User: The target is a bacterial sigma-70 family RNA polymerase sigma factor.

Target sequence: MNASDNHKDIRSDICDETLFSSLFTKYAKDLHDFLYYKYGERLNPQDKVQEAFIKLWENCGKVSPSKAKSYLFTVANNLMLNAVAHEKVVLKYQKLKPKSHTNEDPEFLMQENQYMKKLQTAIANLTEAQRTAFLLNRIEGKKHREIADMLGISTKAVEKRIYSALNKLREDIKEL

Starting binder: DILDVLRKLLDAVTNPNIKDIIRELIKFFENLEKHKDSMDYEEYKAKYYVIIIIIIVLLSIIFDDDDDDQ

The two are predicted to dock like this:
């Protein structure tokens, strides 16, 4: 009787609140960390995580549970790409309306240490791909294959991104 | 806990430029903690993450370095 009783039909689709909640518990942190290390805090990765889960819920009958992870990462990344594009438009209009924004009067205050500034600049000089893979590995402890699965790329590509990031950091900070 | 890690790292490191970075991290973290109740939580969290990222980058550079790849 498994086929007709089948537990899959008993609402193992994403529209089941228990399954949806488990997807949030399973992927929300990884999704946030992916967006944060790729795009930074300024464009509010937590909001994009929430929007991605809202979109998954809105399309829960159309997305299979086996595709939920890739759907979430694709939607969240696209939300961030739209936010990046919108920010560029806003900054362009703000530049046409002059303000003291370009007034670089220094304020506070890790800036007094030239070596700290060099280190922060080196981190900012990593490409988004390098920074994302490197920080997921070193801060979040993700193994190369886990990162490959998260990003939809090969394990070799992850290894190359991590080693490229480390080499670039060393090159940029060689006076240290 | 972070201060303890930073102070131990300060004692272990011999490069004076890296020691200066660690001293600045200690000062920054102490100031962050001193003012955390008066700042917005998202601002606190963002600054905390910056400290963590810098520490991890330093550890990666110091300990993945050289060694002995001859």
């Amino acid at each position: 009787m498994n086929a007709s009783d089948n537990h899959k039909d008993i609402r193992s689709d994403i529209c089941d609140e228990t399954l949806f909640s488990s997807l949030f518990t399973k992927y929300a942190k990884d999704l946030h960390d992916f967006l944060y290390y790729k795009y930074g805090e300024r464009l509010n990765p937590q909001d994009k995580v929430q929007e991605a889960f809202i979109k998954l819920w809105e399309n829960c009958g159309k997305v299979s549970p086996s595709k939920a992870k890739s759907y979430l990462f694709t939607v969240a990344n696209n939300l961030m790409l739209n936010a990046v594009a919108h920010e560029k438009v806003v900054l362009k209009y703000q530049k046409l309306k002059p303000k003291s924004h370009t007034n670089e009067d220094p304020e506070f205050l890790m800036q007094e240490n030239q070596y700290m500034k060099k280190l922060q600049t080196a981190i900012a000089n990593l490409t988004e791909a390098q920074r994302t893979a490197f920080l997921l590995n070193r801060i979040e402890g993700k193994k190369h294959r886990e990162i490959a699965d998260m990003l939809g790329i090969s394990t070799k590509a992850v290894e190359k991104r991590i080693y490229s990031a480390l080499n670039k950091l060393r090159e940029d900070i060689k006076e240290l | 806990d972070i201060l303890d890690v930073l102070r131990k790292l300060l004692d272990a490191v011999t490069n004076p430029n890296i020691k200066d970075i660690i001293r600045e991290l200690i000062k920054f973290f102490e100031n962050l903690e001193k003012h955390k109740d008066s700042m917005d939580y998202e601002e606190y969290k963002a600054k905390y993450y910056v400290i963590i990222i810098i520490i991890i980058v330093l550890l990666s550079i110091i300990f993945d370095d050289d060694d002995d790849d001859q």

All structures and binding effects here are computed, not measured.

The first round changes binder Leu58, which rests against target Leu119, to Ala. Is that something I'd regret ordering?

Expert: Probably; predicted binding gets worse. No reliable pose emerges, perhaps because alanine leaves a gap in the hydrophobic packing. The starting binder remains the reference.

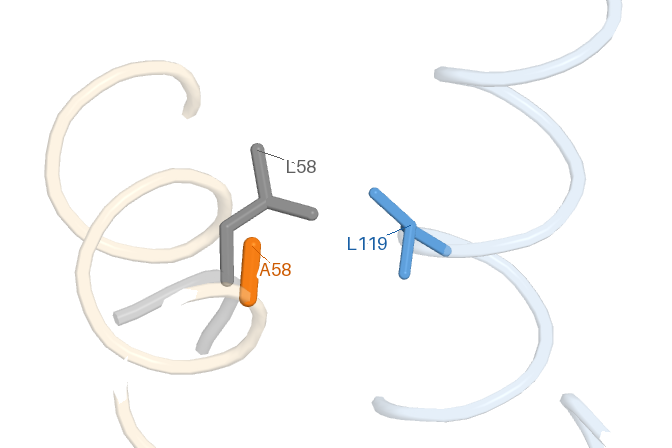
Leu58 to Ala near Leu119, with the old side chain gray, the new one orange and target residues blue. Here and below, any dashes link polar atoms that lie close in one sampled model; some don't hold up in repeat predictions, and the text doesn't count them.

User: Binder Val50 grazes target Gln120. What does Val50 to Ile do to the complex's strength?

Expert: Nothing notable is predicted. Isoleucine also brushes target Tyr36, apparently too lightly to matter, so valine stays.

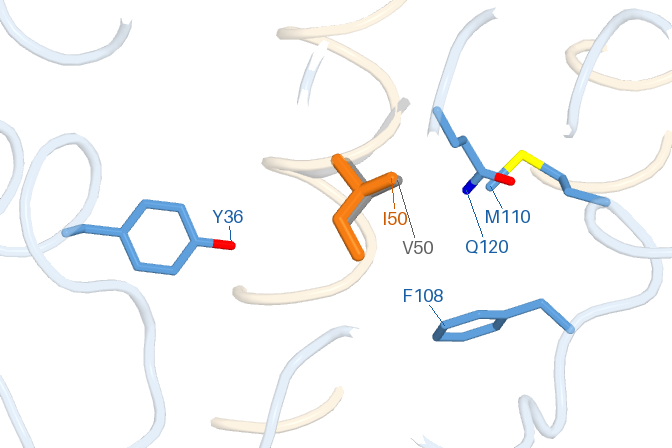
Val50 to Ile, with target Tyr36 and Gln120.

User: Ile21 lies against target Tyr115 and Met116. Does Ile21 to Val make the binder stickier?

Expert: No, it is modelled as about equally sticky and isn't kept. Valine holds Tyr115 but loses Met116, and the pose shifts, which may compensate.

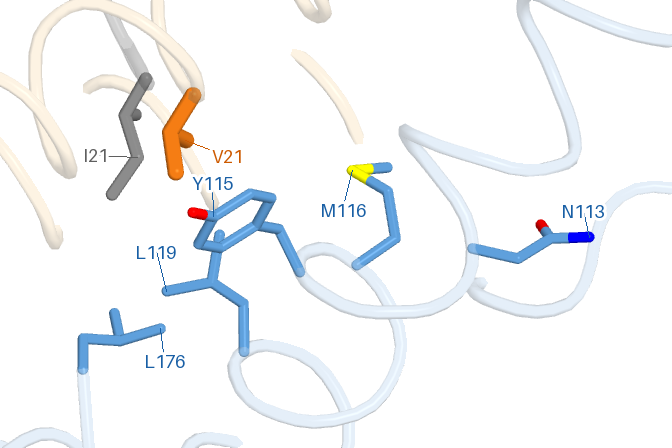
Ile21 to Val, with target Tyr115 and Met116.

User: Next, Ile21 to Leu comes with Tyr49 to His, replacing a ring that leans on target Tyr36. Does this variant retain less affinity than the reference?

Expert: No, it is predicted to hold more, and both substitutions carry forward. Leu21 adds target Leu119 to its contacts, while His49 both packs against and hydrogen-bonds to Tyr36. Elsewhere, binder Phe28 gains target Met116, while binder Ile52 and Ile53 lose some hydrophobic contacts. Neither substitution can take the credit alone.

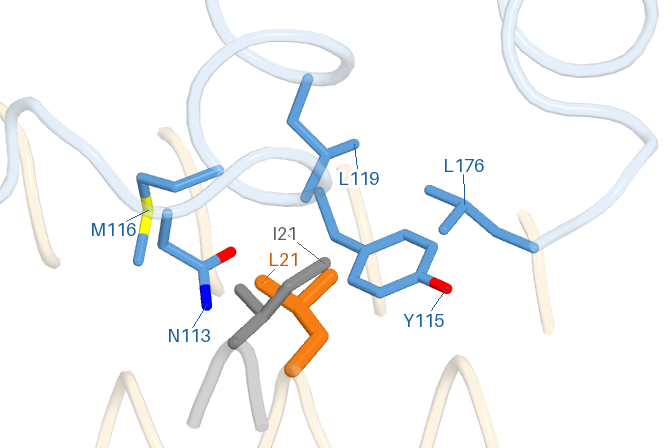
Ile21 to Leu, with target Tyr115, Met116 and Leu119.

User: Asp66, in the binder's tail, touches target Tyr163. Does Asp66 to Pro tighten or loosen the complex?

Expert: It tightens the modelled complex and joins the reference. Proline touches the same tyrosine, so contacts don't explain the gain. Its rigid ring might steady the tail.

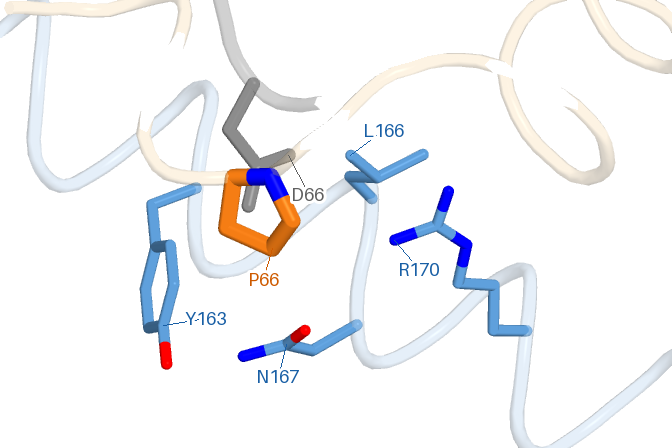
Asp66 to Pro, with target Tyr163 and Arg170.

User: Binder Ser60 hydrogen-bonds to target Arg138 and, through its backbone, to Arg170. Verdict on Ser60 to Thr?

Expert: Detrimental, by prediction, so serine stays. Threonine keeps the backbone bond and presses against target Phe134 and Arg138, but the hydrogen bond to Arg138 disappears. The extra methyl may crowd the hydroxyl out of position.

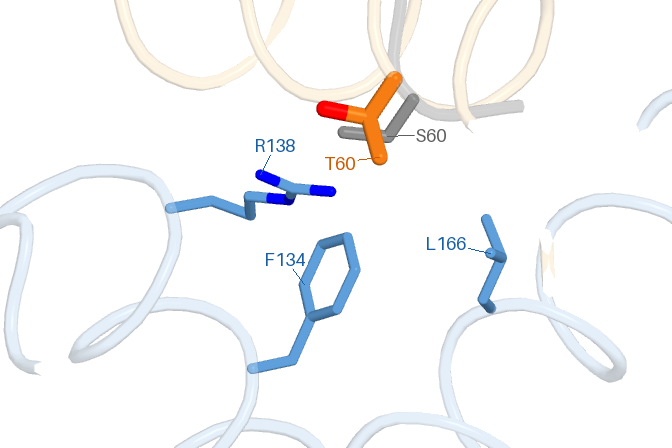
Ser60 to Thr, with target Phe134 and Arg138.

User: Binder Ile54 contacts target Met116, Leu119 and Gln120, and binder Val57 contacts Ile123 and Leu169. Would I regret ordering Ile54 to Leu with Val57 to Gln?

Expert: Very likely; predicted binding gets far worse, with no dependable pose, and the pair is dropped. Burying a polar amide among hydrophobic residues could be costly, but this round cannot separate the substitutions.

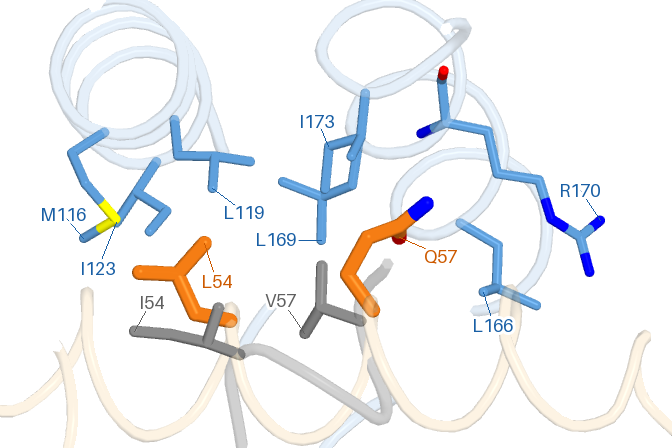
Ile54 to Leu and Val57 to Gln, with target Met116, Leu119, Ile123 and Leu169.

User: Binder Ile61 nestles against target Leu169, Arg170 and Ile173, and its backbone bonds to Arg170. What does Ile61 to Lys do to the complex's strength?

Expert: It weakens it greatly in the model, leaving no trustworthy pose. This largely hydrophobic site probably cannot bury a charge. Isoleucine stays.

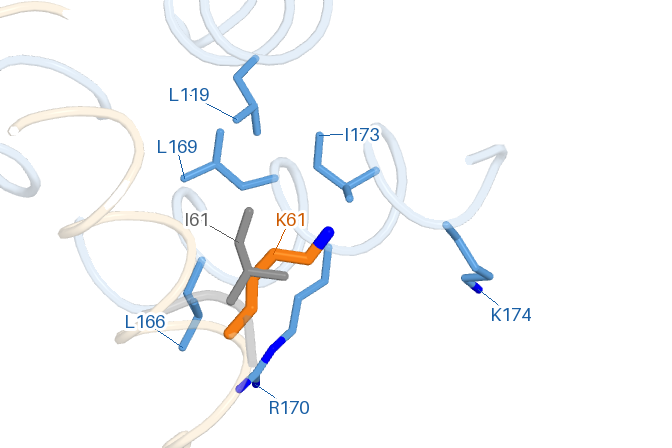
Ile61 to Lys laid onto the reference pose, with target Leu169, Arg170 and Ile173.

User: Asp69 just skims target His144 and Tyr163. Does Asp69 to Asn make the binder stickier?

Expert: No, predicted stickiness is about the same, and the reference stands. Asparagine makes no lasting contact, suggesting that those light touches contribute little.

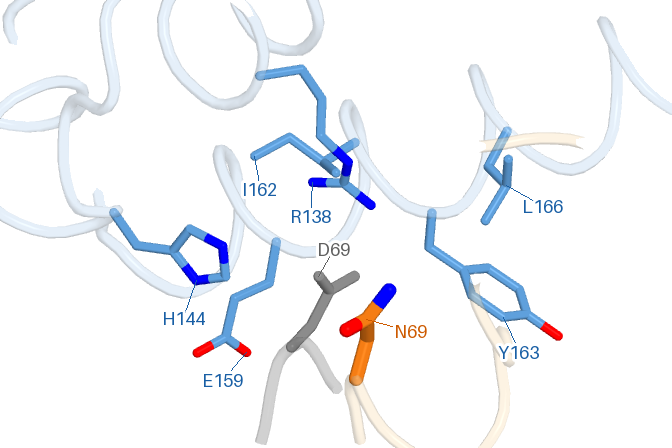
Asp69 to Asn, with target His144 and Tyr163.

User: Back to binder Ile61, against target Leu169, Arg170 and Ile173. Does Ile61 to Asp retain less affinity?

Expert: Yes, far less is predicted, again without a credible pose, and it is discarded. Both charges fare badly, even with Arg170 nearby, so the site probably needs a nonpolar side chain.

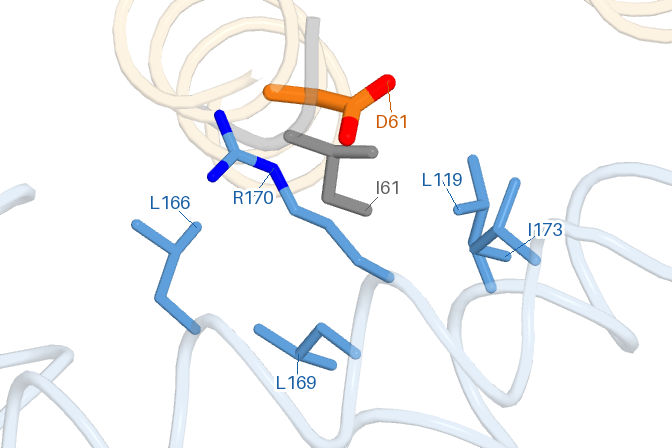
Ile61 to Asp laid onto the reference pose, with target Leu169, Arg170 and Ile173.

User: Binder Asp20 has no stable target contact. Does Asp20 to Lys tighten or loosen the complex?

Expert: It tightens the computed complex, giving a new reference. Lysine lies against target Tyr115, where its long hydrocarbon stem may suit the ring. Binder Asn17 also gains Tyr115, and binder Glu24 bonds to the backbone of target Gln114. Some packing is lost: binder Leu21 leaves Leu119, and Ile54 leaves both Met116 and Leu119.

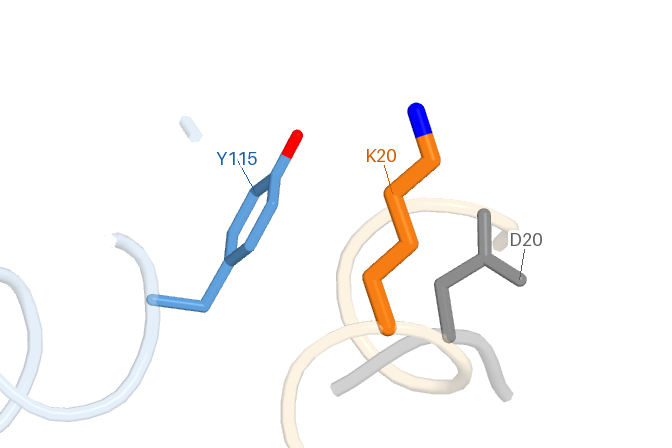
Asp20 to Lys, with target Tyr115.

User: Binder Asn17 sits against target Tyr115 and Leu176. Verdict on Asn17 to Tyr?

Expert: Predicted to be detrimental, so asparagine stays. Tyrosine touches the same two residues, leaving the loss unexplained by contacts. Its bulk may fit less well.

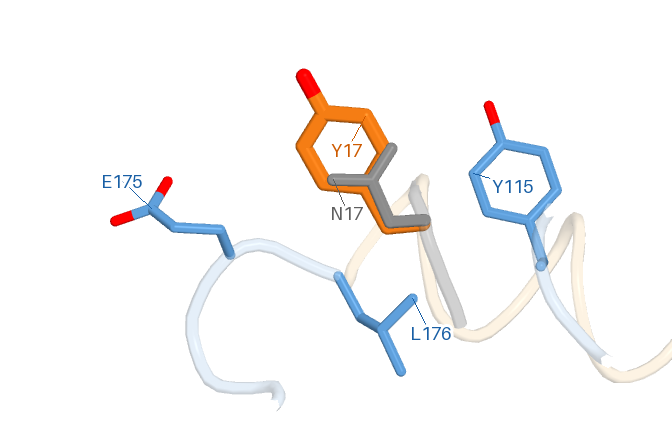
Asn17 to Tyr, with target Tyr115 and Leu176.

User: Binder His35 makes no steady contact with the target. Would I regret ordering His35 to Leu?

Expert: Not really; predicted binding is essentially unchanged. Leucine doesn't engage the target either, and it isn't adopted.

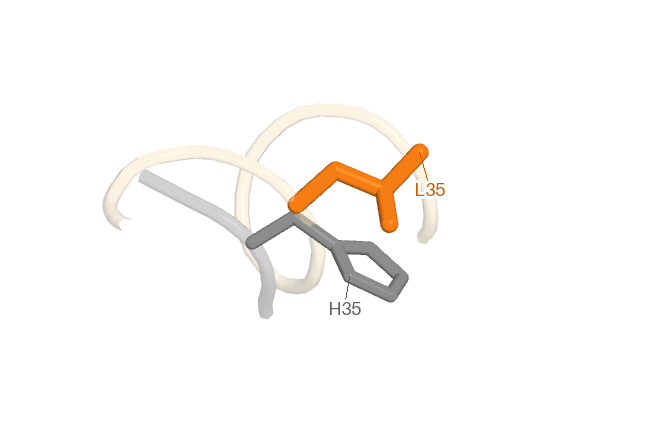
His35 to Leu, with no target residue close enough to draw.

User: Binder Ser60 still bonds to target Arg138 and Arg170. What does Ser60 to Asp do to the complex's strength?

Expert: It weakens it sharply in the prediction, and no convincing pose forms. Aspartate could in principle pair with arginine, but together with threonine's result, this suggests a cramped site beside target Phe134 that suits a small hydroxyl. Serine stays.

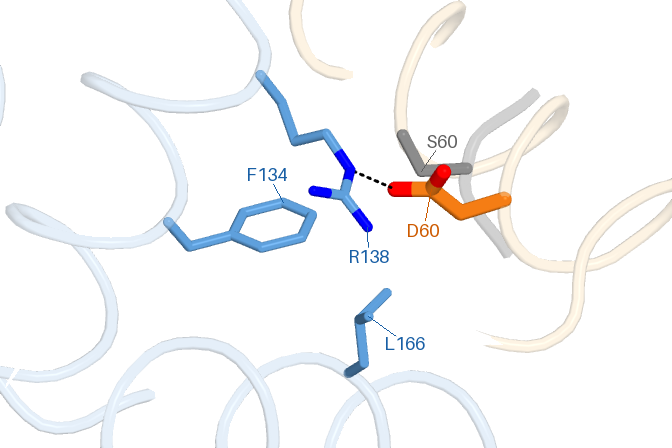
Ser60 to Asp, with target Phe134 and Arg138.

User: Ile54 now packs only against target Gln120. Does Ile54 to Leu alone make the binder stickier?

Expert: Yes, it is modelled as stickier and becomes the reference. Leucine reaches target Met116 and Leu119 as well as Gln120, probably because branching farther from the backbone fits this patch better. That points to Gln57 as the problem in the earlier pair, although the reference has since gained Lys20.

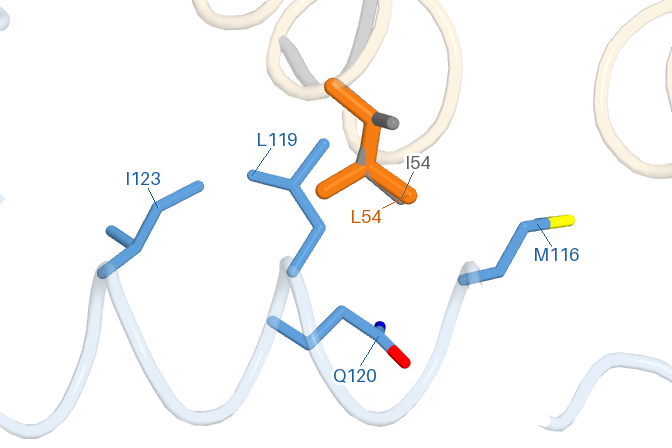
Ile54 to Leu, with target Met116, Leu119 and Gln120.

User: Binder Ala46 has no persistent target contact. Does Ala46 to Arg retain less affinity than the reference?

Expert: No, about the same is predicted, so alanine stays. Arginine touches target Glu41 without forming a salt bridge, and a likely exposed contact like this may be worth little.

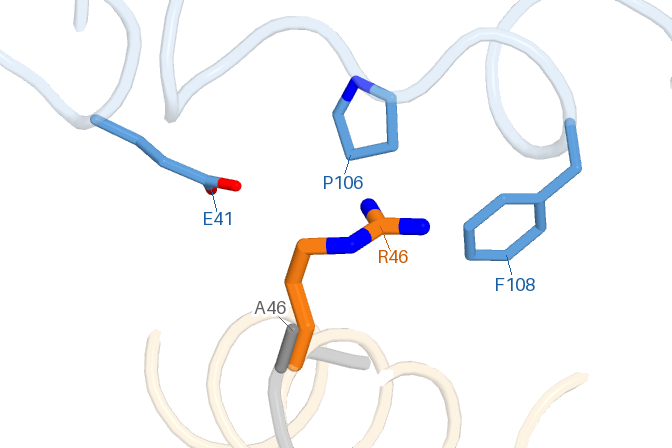
Ala46 to Arg, with target Glu41.

User: Binder Glu43 has no steady target contact, and Leu58 now only grazes target Leu119. Does Glu43 to Val with Leu58 to Ala tighten or loosen the complex?

Expert: It loosens the modelled complex, and neither is kept. Val43 stays clear of the target and Ala58 still grazes Leu119, but binder Ile18 loses target Ile173. Since Ala58 also hurt alone, leucine may brace the binder's own helices, though Val43 could contribute.

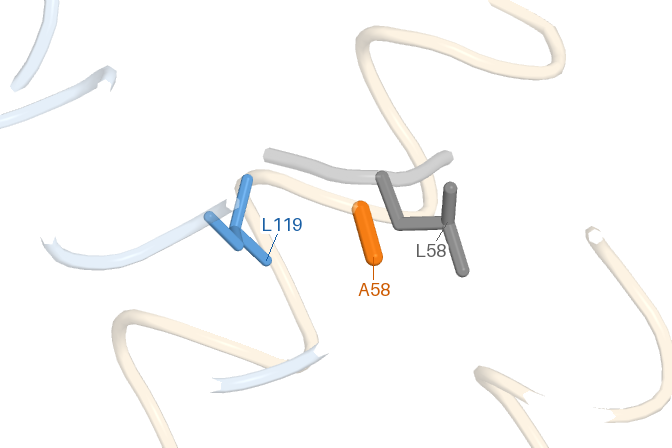
Leu58 to Ala, with target Leu119.

User: Which design is best overall?

Expert: The one carrying Asp20 to Lys, Ile21 to Leu, Tyr49 to His, Ile54 to Leu and Asp66 to Pro. It is predicted to bind far better than the start, with a confidently modelled interface.

Final binder: DILDVLRKLLDAVTNPNIKKLIRELIKFFENLEKHKDSMDYEEYKAKYHVIIILIIVLLSIIFDDPDDDQ

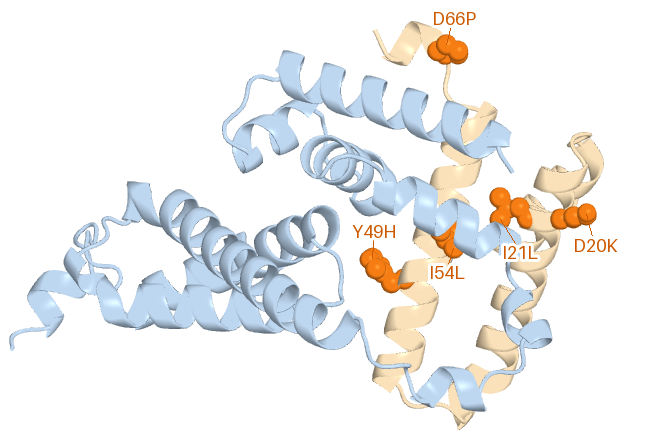
The final complex, with the target pale blue, the binder pale orange and side chains that differ from the start as orange spheres.

User: What does this target want from a binder?

Expert: The predictions favor a hydrophobic face on the binder's third helix: Leu54 against target Met116, Leu119 and Gln120, Val57 against Ile123, Phe134 and Leu169, and Ile61 against Leu169, Arg170 and Ile173. Leu58 seems to support it. Alongside, small Ser60 and acidic Asp64 engage target Arg138, and their backbones bond to Arg170.

On the second helix, binder Asn17, Lys20, Leu21 and Glu24 gather around target Tyr115, while Leu25 and Phe28 cover Met116. Binder His49, favored only together with Leu21, packs against target Tyr36 and ends up hydrogen-bonded to Tyr37. Proline is preferred to aspartate at binder position 66, though it has no firm contact in the final model.

The predictions argue against either charge at binder position 61, threonine or aspartate at 60, alanine at 58, tyrosine at 17 and probably glutamine at 57. The substitutions tried at 35, 46, 50 and 69 make little computed difference.